Q: The target is a PEP-CTERM sorting domain-containing protein from a Betaproteobacteria bacterium.

Target sequence: MKMRVITRLACALALAGMGSVANAQTTGSIQDLGTLTIGDALPFSGYVAPGFATFGDVFDFSLPASGGSAYSVVNFPLDIPAGTFNVIFSSMALISVGPDGVRGGGDDVTLVSDTGQNAISLTFGPTSAPANMYLLVNGLADGTLGGLYSGAISVSPVPEPEVWAMMLIGAGLVGFRLRNRSKRIAANRFA

Starting minibinder: RRRRLRRLLEAMRIAMRSLESMEELAKRIPNPEVARELRAAIRRRKEKLRKAMEFIESLLEDED

A model of the two together, with the target as the first chain:
Amino acid sequence: MKMRVITRLACALALAGMGSVANAQTTGSIQDLGTLTIGDALPFSGYVAPGFATFGDVFDFSLPASGGSAYSVVNFPLDIPAGTFNVIFSSMALISVGPDGVRGGGDDVTLVSDTGQNAISLTFGPTSAPANMYLLVNGLADGTLGGLYSGAISVSPVPEPEVWAMMLIGAGLVGFRLRNRSKRIAANRFA
Amino acid sequence: RRRRLRRLLEAMRIAMRSLESMEELAKRIPNPEVARELRAAIRRRKEKLRKAMEFIESLLEDED
């Protein structure tokens, strides 16, 4: 008698547990970066909440005529007392919204894409006319607090991958390298 | 050499704007203690970067 009751309670608890695990959703944010002009270097950032299987973040913007562009994202791993942030990218794509100027209307065209885990970069040649675009950043966050990443868009007549690499180092890695040099710089100032 | 230092300084200014963007995103974190700790960590990185920028600027001023 008592063993049958315990068995039924175990089944009910298992079913309740299974119900709470069923959600494998994608999260995502949308940010409008505005209209870019030749010579712009526009940083952006992402925050990915914990508890989702994947993320897909969208960054809307307009490119000028005759402007080439370079795009970069870099994971921003961080430990704070409350937990950790970490992102693992899967892909990044530059997408044209097409003539209707509206994302997702069925006329979207992927212009360039690439994969990567800790960083992804893209370049795109000059446009012949102003164009509405979005950047789609896909991945997951495995930090206990989710994930953070930094990015930048550089617009120039000739896209230069080295420029965006410098921006990513500045956004994520310059602080790490300068930390070691800052200790040496402080010592030199006492001379 | 002066050209390389000016390019580095420009990259540092872009990095500063990126950290400011991330500081704004920290406000969107629901847990206020997490948001406060993240903002504090970002501000510490901004301070280190600002000091490094001041050093690079001093190198440009000392060159005659």

All structures and binding changes here are computed by a model, not measured.

What does the binder mutation pair I14L+R45I do?

A: Predicted binding is stronger, and this candidate becomes the parent. On helix 1, L14 keeps the contact with target A41 and adds P43. On helix 2, I45 stays against target F76 and also reaches L173. Both plausibly improve nonpolar packing, though their contributions can't be separated.

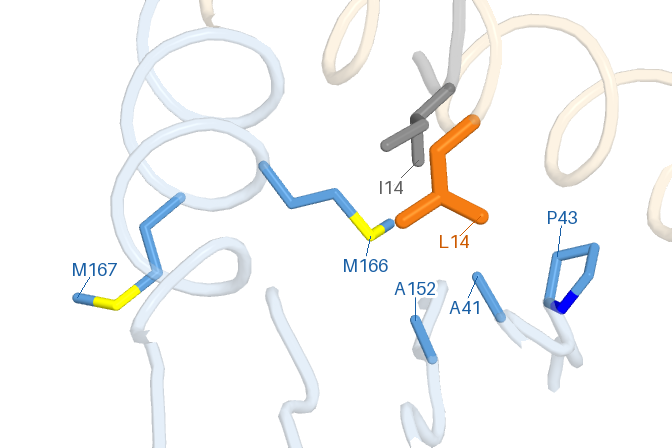
I14L, with the old side chain gray, the new one orange, and target residues including A41 and P43 blue. In every panel, a dashed line is a polar contact in that particular model; the text goes by what most predictions agree on, which may be fewer bonds.

Q: What about L14D+M22Q?

A: It ranks far lower. D14 loses target A41 and P43, as does binder R17. On helix 1, Q22 gains hydrogen bonds to target S45, Y149 and S150 but leaves L148. The new bonds apparently don't repay the lost hydrophobic contact.

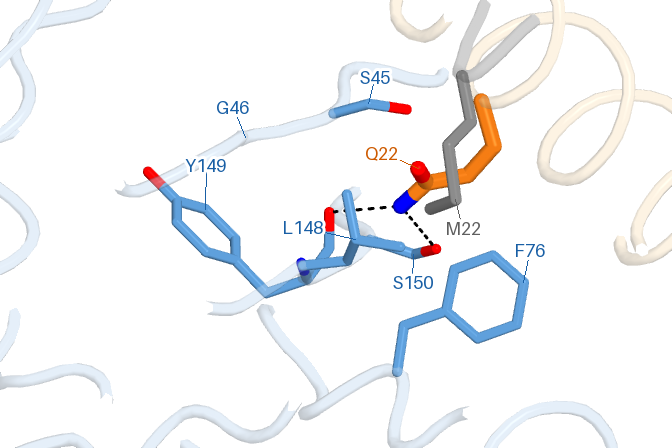
M22Q beside target S45, F76, L148, Y149 and S150.

Q: And M22E+F55G?

A: This pair is expected to reduce affinity. E22 hydrogen-bonds to target S150 but loses L148, and the binder shifts. Position 55 has no lasting target contact either way. Burying a charge may be costly, and glycine may destabilize helix 2.

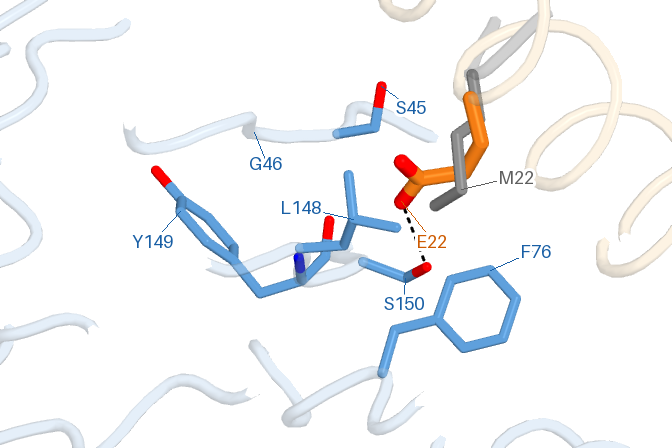
M22E among target S45, F76, L148 and S150.

Q: How does R28Q+E37G fare?

A: Its rank is essentially unchanged, so the parent stays. On helix 2, E37 lies against target I80 and P81 and hydrogen-bonds to the A82 backbone, whereas G37 only grazes I80 in a shifted pose. Neither residue at 28 engages the target steadily. The glutamate's contacts seem dispensable.

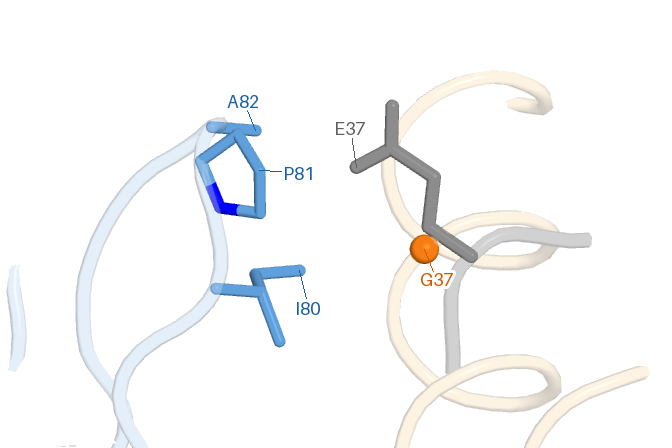
E37G near target I80, P81 and A82.

Q: What happens with L19V+L25N+L38Y?

A: It is expected to be a weaker binder. On helix 1, V19 loses target F76, while N25 hydrogen-bonds to target S45 but leaves G46. On helix 2, Y38 adds target L78 to F85 and L148. Lost packing on helix 1 may outweigh that gain.

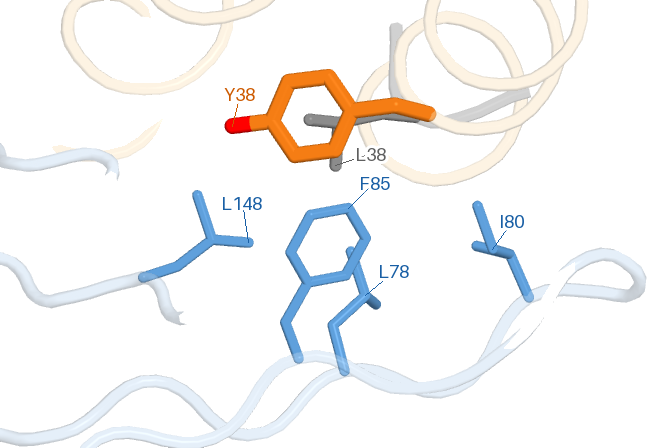
L38Y with target L78, I80, F85 and L148.

Q: And I29W+E37W+I45L?

A: By the model, it is far less likely to bind. The parent's loop residue I29 touches target Y47, its E37 meets target I80 to A82, and its I45 meets target F76 and L173. The candidate can't be placed reliably, so crowding by the tryptophans is only a guess.

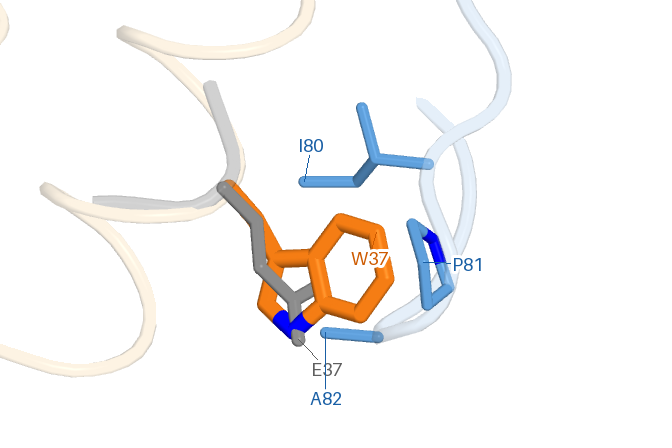
E37W, overlaid on the parent's pose, near target I80, P81 and A82.

Q: What does R17Y+L38F do?

A: Predicted binding is weaker. On helix 1, Y17 loses arginine's hydrogen bond to the target A41 backbone and only brushes P43, which binder L14 also leaves. F38 adds target L78, apparently without compensating.

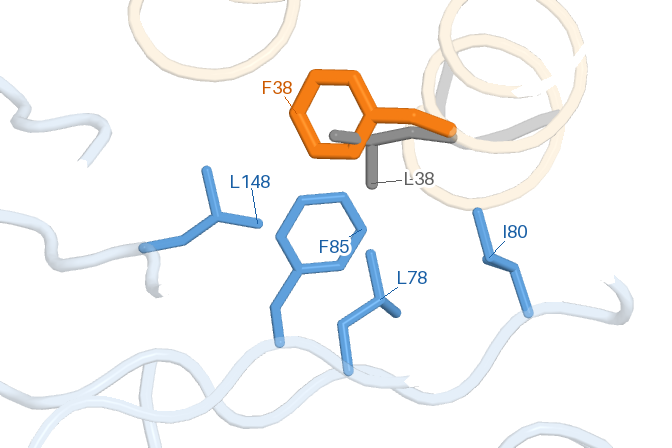
L38F by target L78, F85 and L148, with the parent overlaid on the new pose.

Q: How about S18L+L38W?

A: It ranks much lower. The parent's S18, on helix 1, lightly touches target residues including P43 and S150, and its L38 rests against target F85 and L148. Larger side chains may not fit, but there is no dependable pose to check.

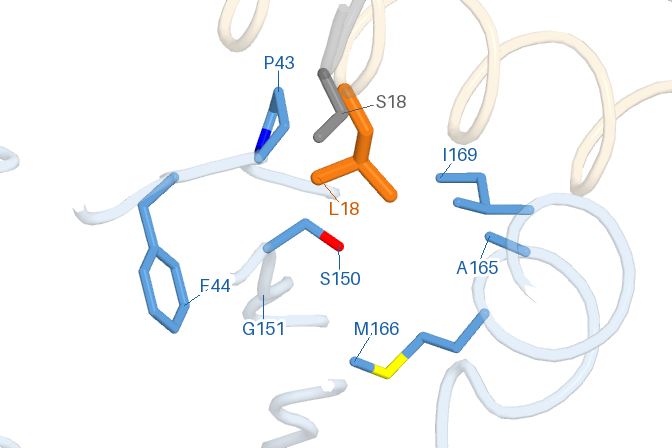
S18L amid target P43, F44, S150 and M166.

Q: And A11E+I29L+A41I?

A: Expected affinity falls. On helix 1, E11 touches target M167 but sits near E162, suggesting charge repulsion. L29 keeps target Y47. Binder position 41, on helix 2, trades target L78 for I80, and binder L38 loses target F85, which may also hurt.

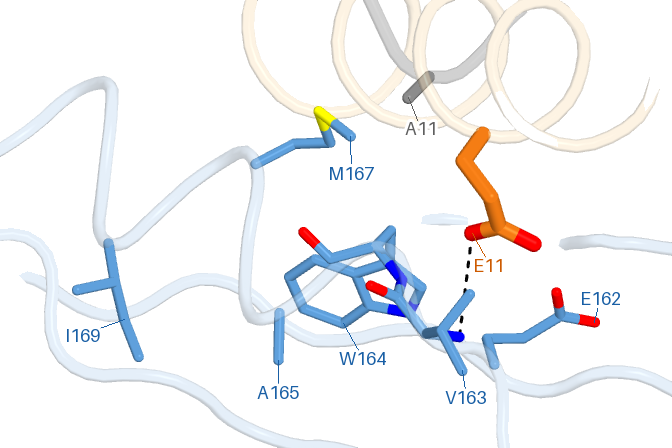
A11E near target E162, A165 and M167.

Q: What comes of R1S+L19Y+L25T?

A: It ranks higher and becomes the parent. T25 hydrogen-bonds to target S45 while retaining G46 and Y47, so threonine's hydroxyl and methyl may suit this partly polar strand. The earlier N25 also makes that bond but loses target G46. Y19 keeps target F76, and position 1 remains outside the interface.

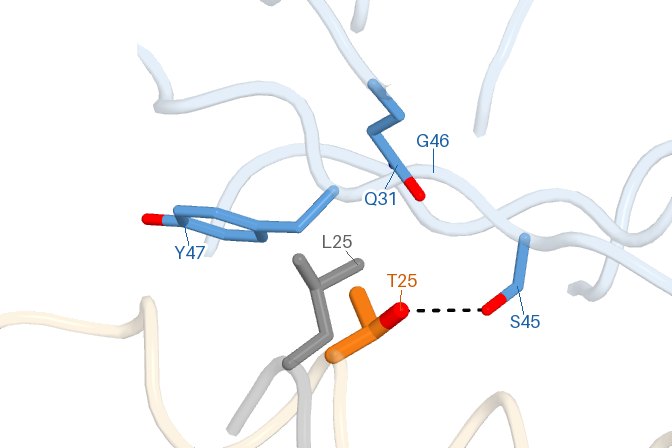
L25T alongside target S45, G46 and Y47.

Q: What about V34M+L38E?

A: Predicted binding is far weaker. On the parent's helix 2, V34 contacts target L145 and L38 contacts target L148. No trustworthy pose emerges, but a carboxylate would probably be unwelcome in that hydrophobic patch.

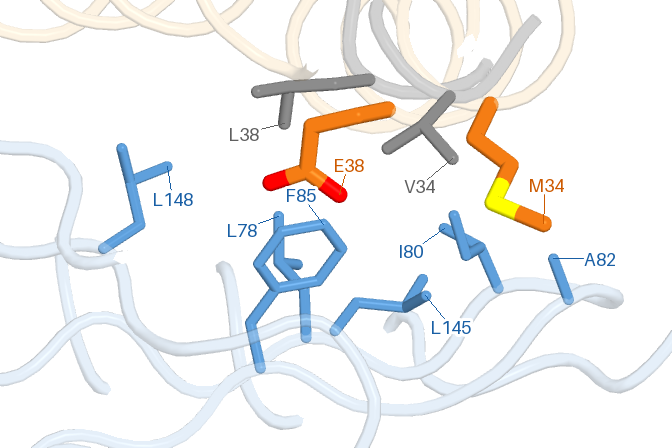
V34M+L38E with target F85, L145 and L148.

Q: And I29W+E37Y?

A: It is expected to be a much weaker binder. The parent's I29 meets target Y47 and F85, and its E37 meets target P81 and A82. The candidate's placement is uncertain. Bulk at 29 is again suspect, though I29W never appears without an aromatic at 37.

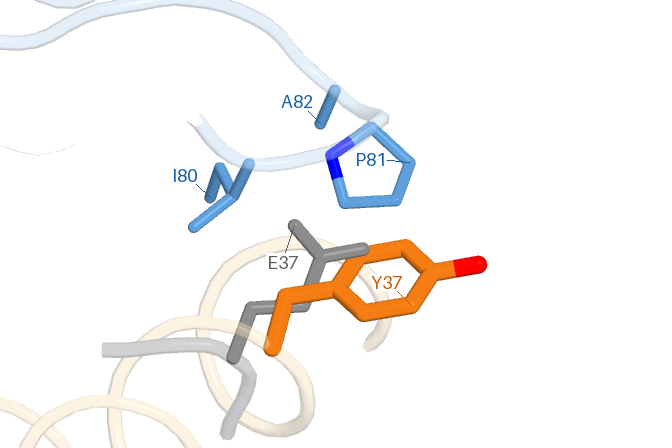
E37Y beside target I80, P81 and A82.

Q: How does M22L+L38V fare?

A: The pair is expected to enhance affinity and is carried forward. L22 keeps target S45 and F76 and exchanges L148 for S150. V38 moves from target L148 to L78 and F85. Compact aliphatic side chains may seat the helices better, as binder R28 now reaches target Y47 too.

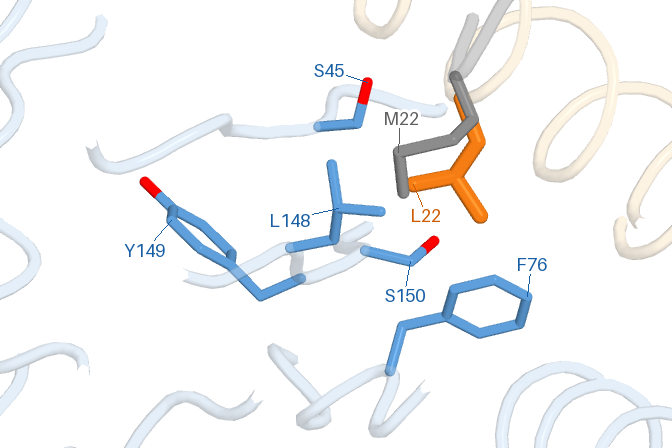
M22L among target S45, F76, L148 and S150.

Q: What does R17K+A41T do?

A: Predicted binding is about the same, and the parent stays. K17 keeps target P43 but loses the hydrogen bond to target A41, which therefore seems nonessential. At binder position 41, alanine's contacts with target L78 and F176 become marginal with threonine.

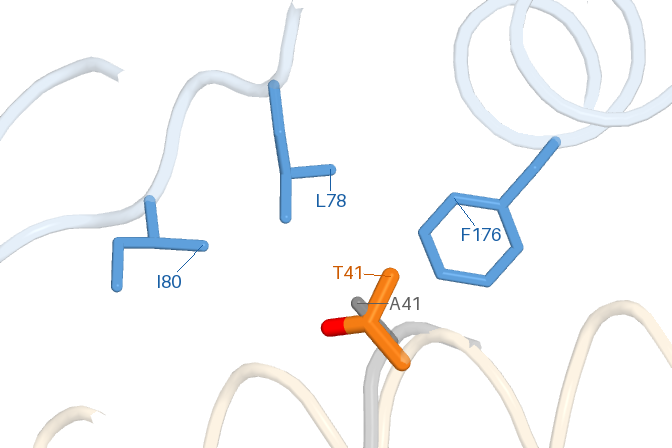
Binder A41T near target L78, I80 and F176.

Q: And I29V+A41V?

A: It ranks about level and isn't kept. V29 preserves the contacts with target Y47 and F85, so a slightly smaller branched residue appears sufficient. V41 retains target F176 but loses L78.

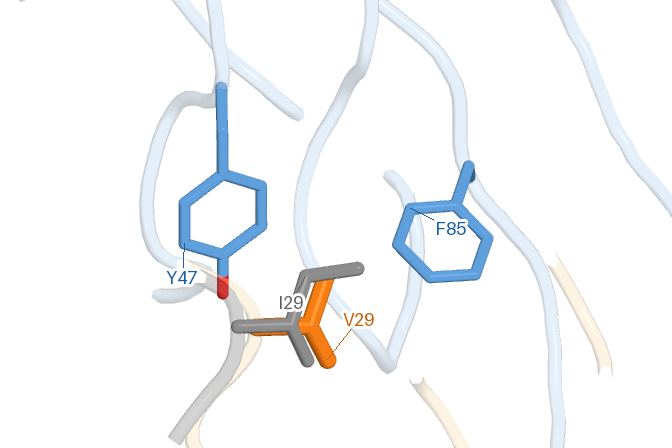
I29V with target Y47 and F85.

Q: What about S18Q+Y19L?

A: Expected affinity hardly changes, leaving the parent in place. Q18 swaps contact with target I169 for a hydrogen bond to S150. L19 keeps target F76 but loses tyrosine's hydrogen bonds to the L168 and I169 backbone. The binder shifts, and a new salt bridge from its R7 to target E162 may help compensate.

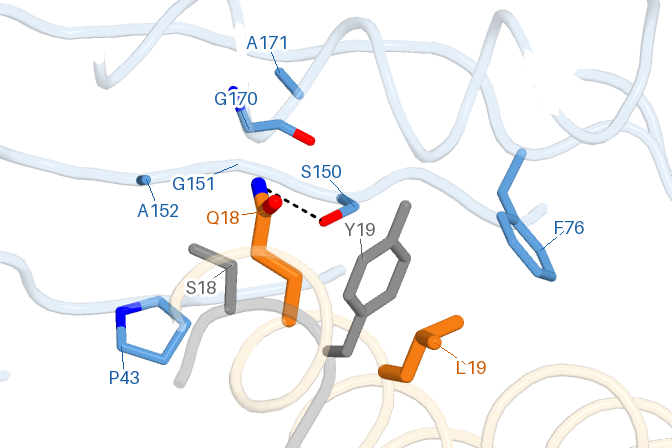
S18Q+Y19L near target P43, F76 and S150.

Q: What happens with M12K+L14S+I45V?

A: The model finds it less likely to bind. On helix 1, K12 still touches target L168. S14 loses target A41 and only skims E162 and A165, while V45 scarcely reaches target G172 and F176. The shorter side chains probably leave these sites underfilled.

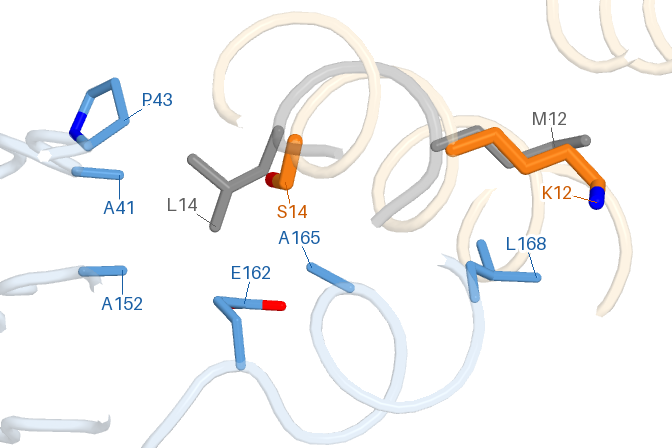
M12K+L14S with target A41, E162, A165 and L168.

Q: And M12F+L22N+I29A?

A: It ranks far below the parent. F12 loses target L168, N22 hydrogen-bonds to target S150 but leaves S45, and A29 loses target F85 and most contact with Y47. The binder shifts, and again a polar bond seems a poor substitute for packing.

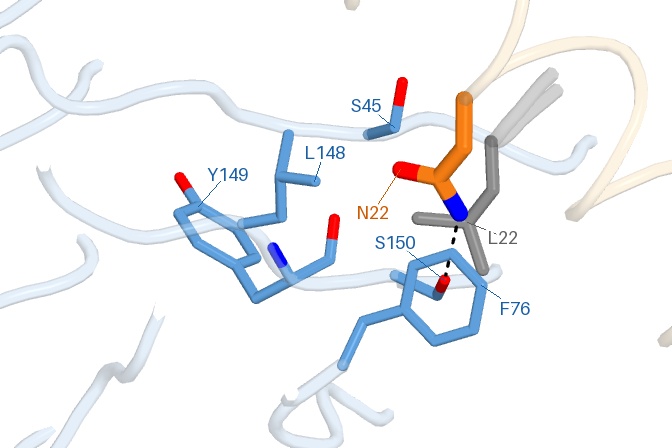
L22N beside target S45, F76 and S150.

Q: Which design is best overall?

A: The one carrying R1S+I14L+L19Y+M22L+L25T+L38V+R45I. It ranks far above the start, and its interface is confidently predicted.

Its sequence: SRRRLRRLLEAMRLAMRSYESLEETAKRIPNPEVAREVRAAIRRIKEKLRKAMEFIESLLEDED

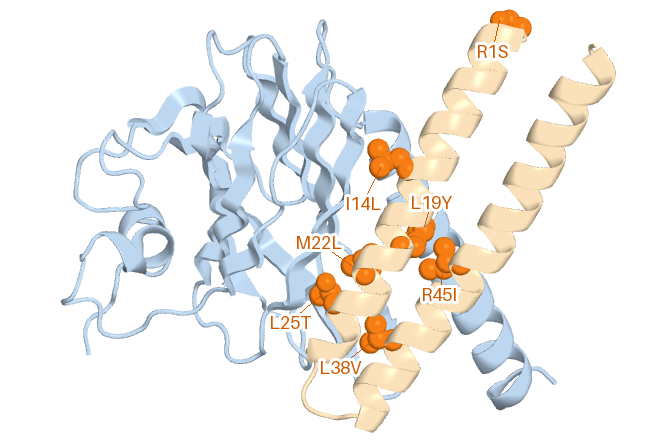
The final complex, with the target pale blue, the binder pale orange and the mutated side chains as orange spheres.

Q: What does this target want from a binder?

A: The mutations come in groups, so preferences at single positions are inferences. On helix 1, the predictions favor leucine at 14 against target A41, tyrosine or leucine at 19 and leucine at 22 against target F76, and threonine at 25 bonding to target S45. In the loop, they favor isoleucine or valine at 29 against target Y47 and F85. On helix 2, they favor valine at 38 against target L78 and F85, and isoleucine at 45 against target G172 and F176.

They disfavor polar or charged residues at binder positions 14 and 22, even when these add hydrogen bonds, as well as aromatics or glutamate at 38, paired aromatics at 29 and 37, and a negative charge near target E162.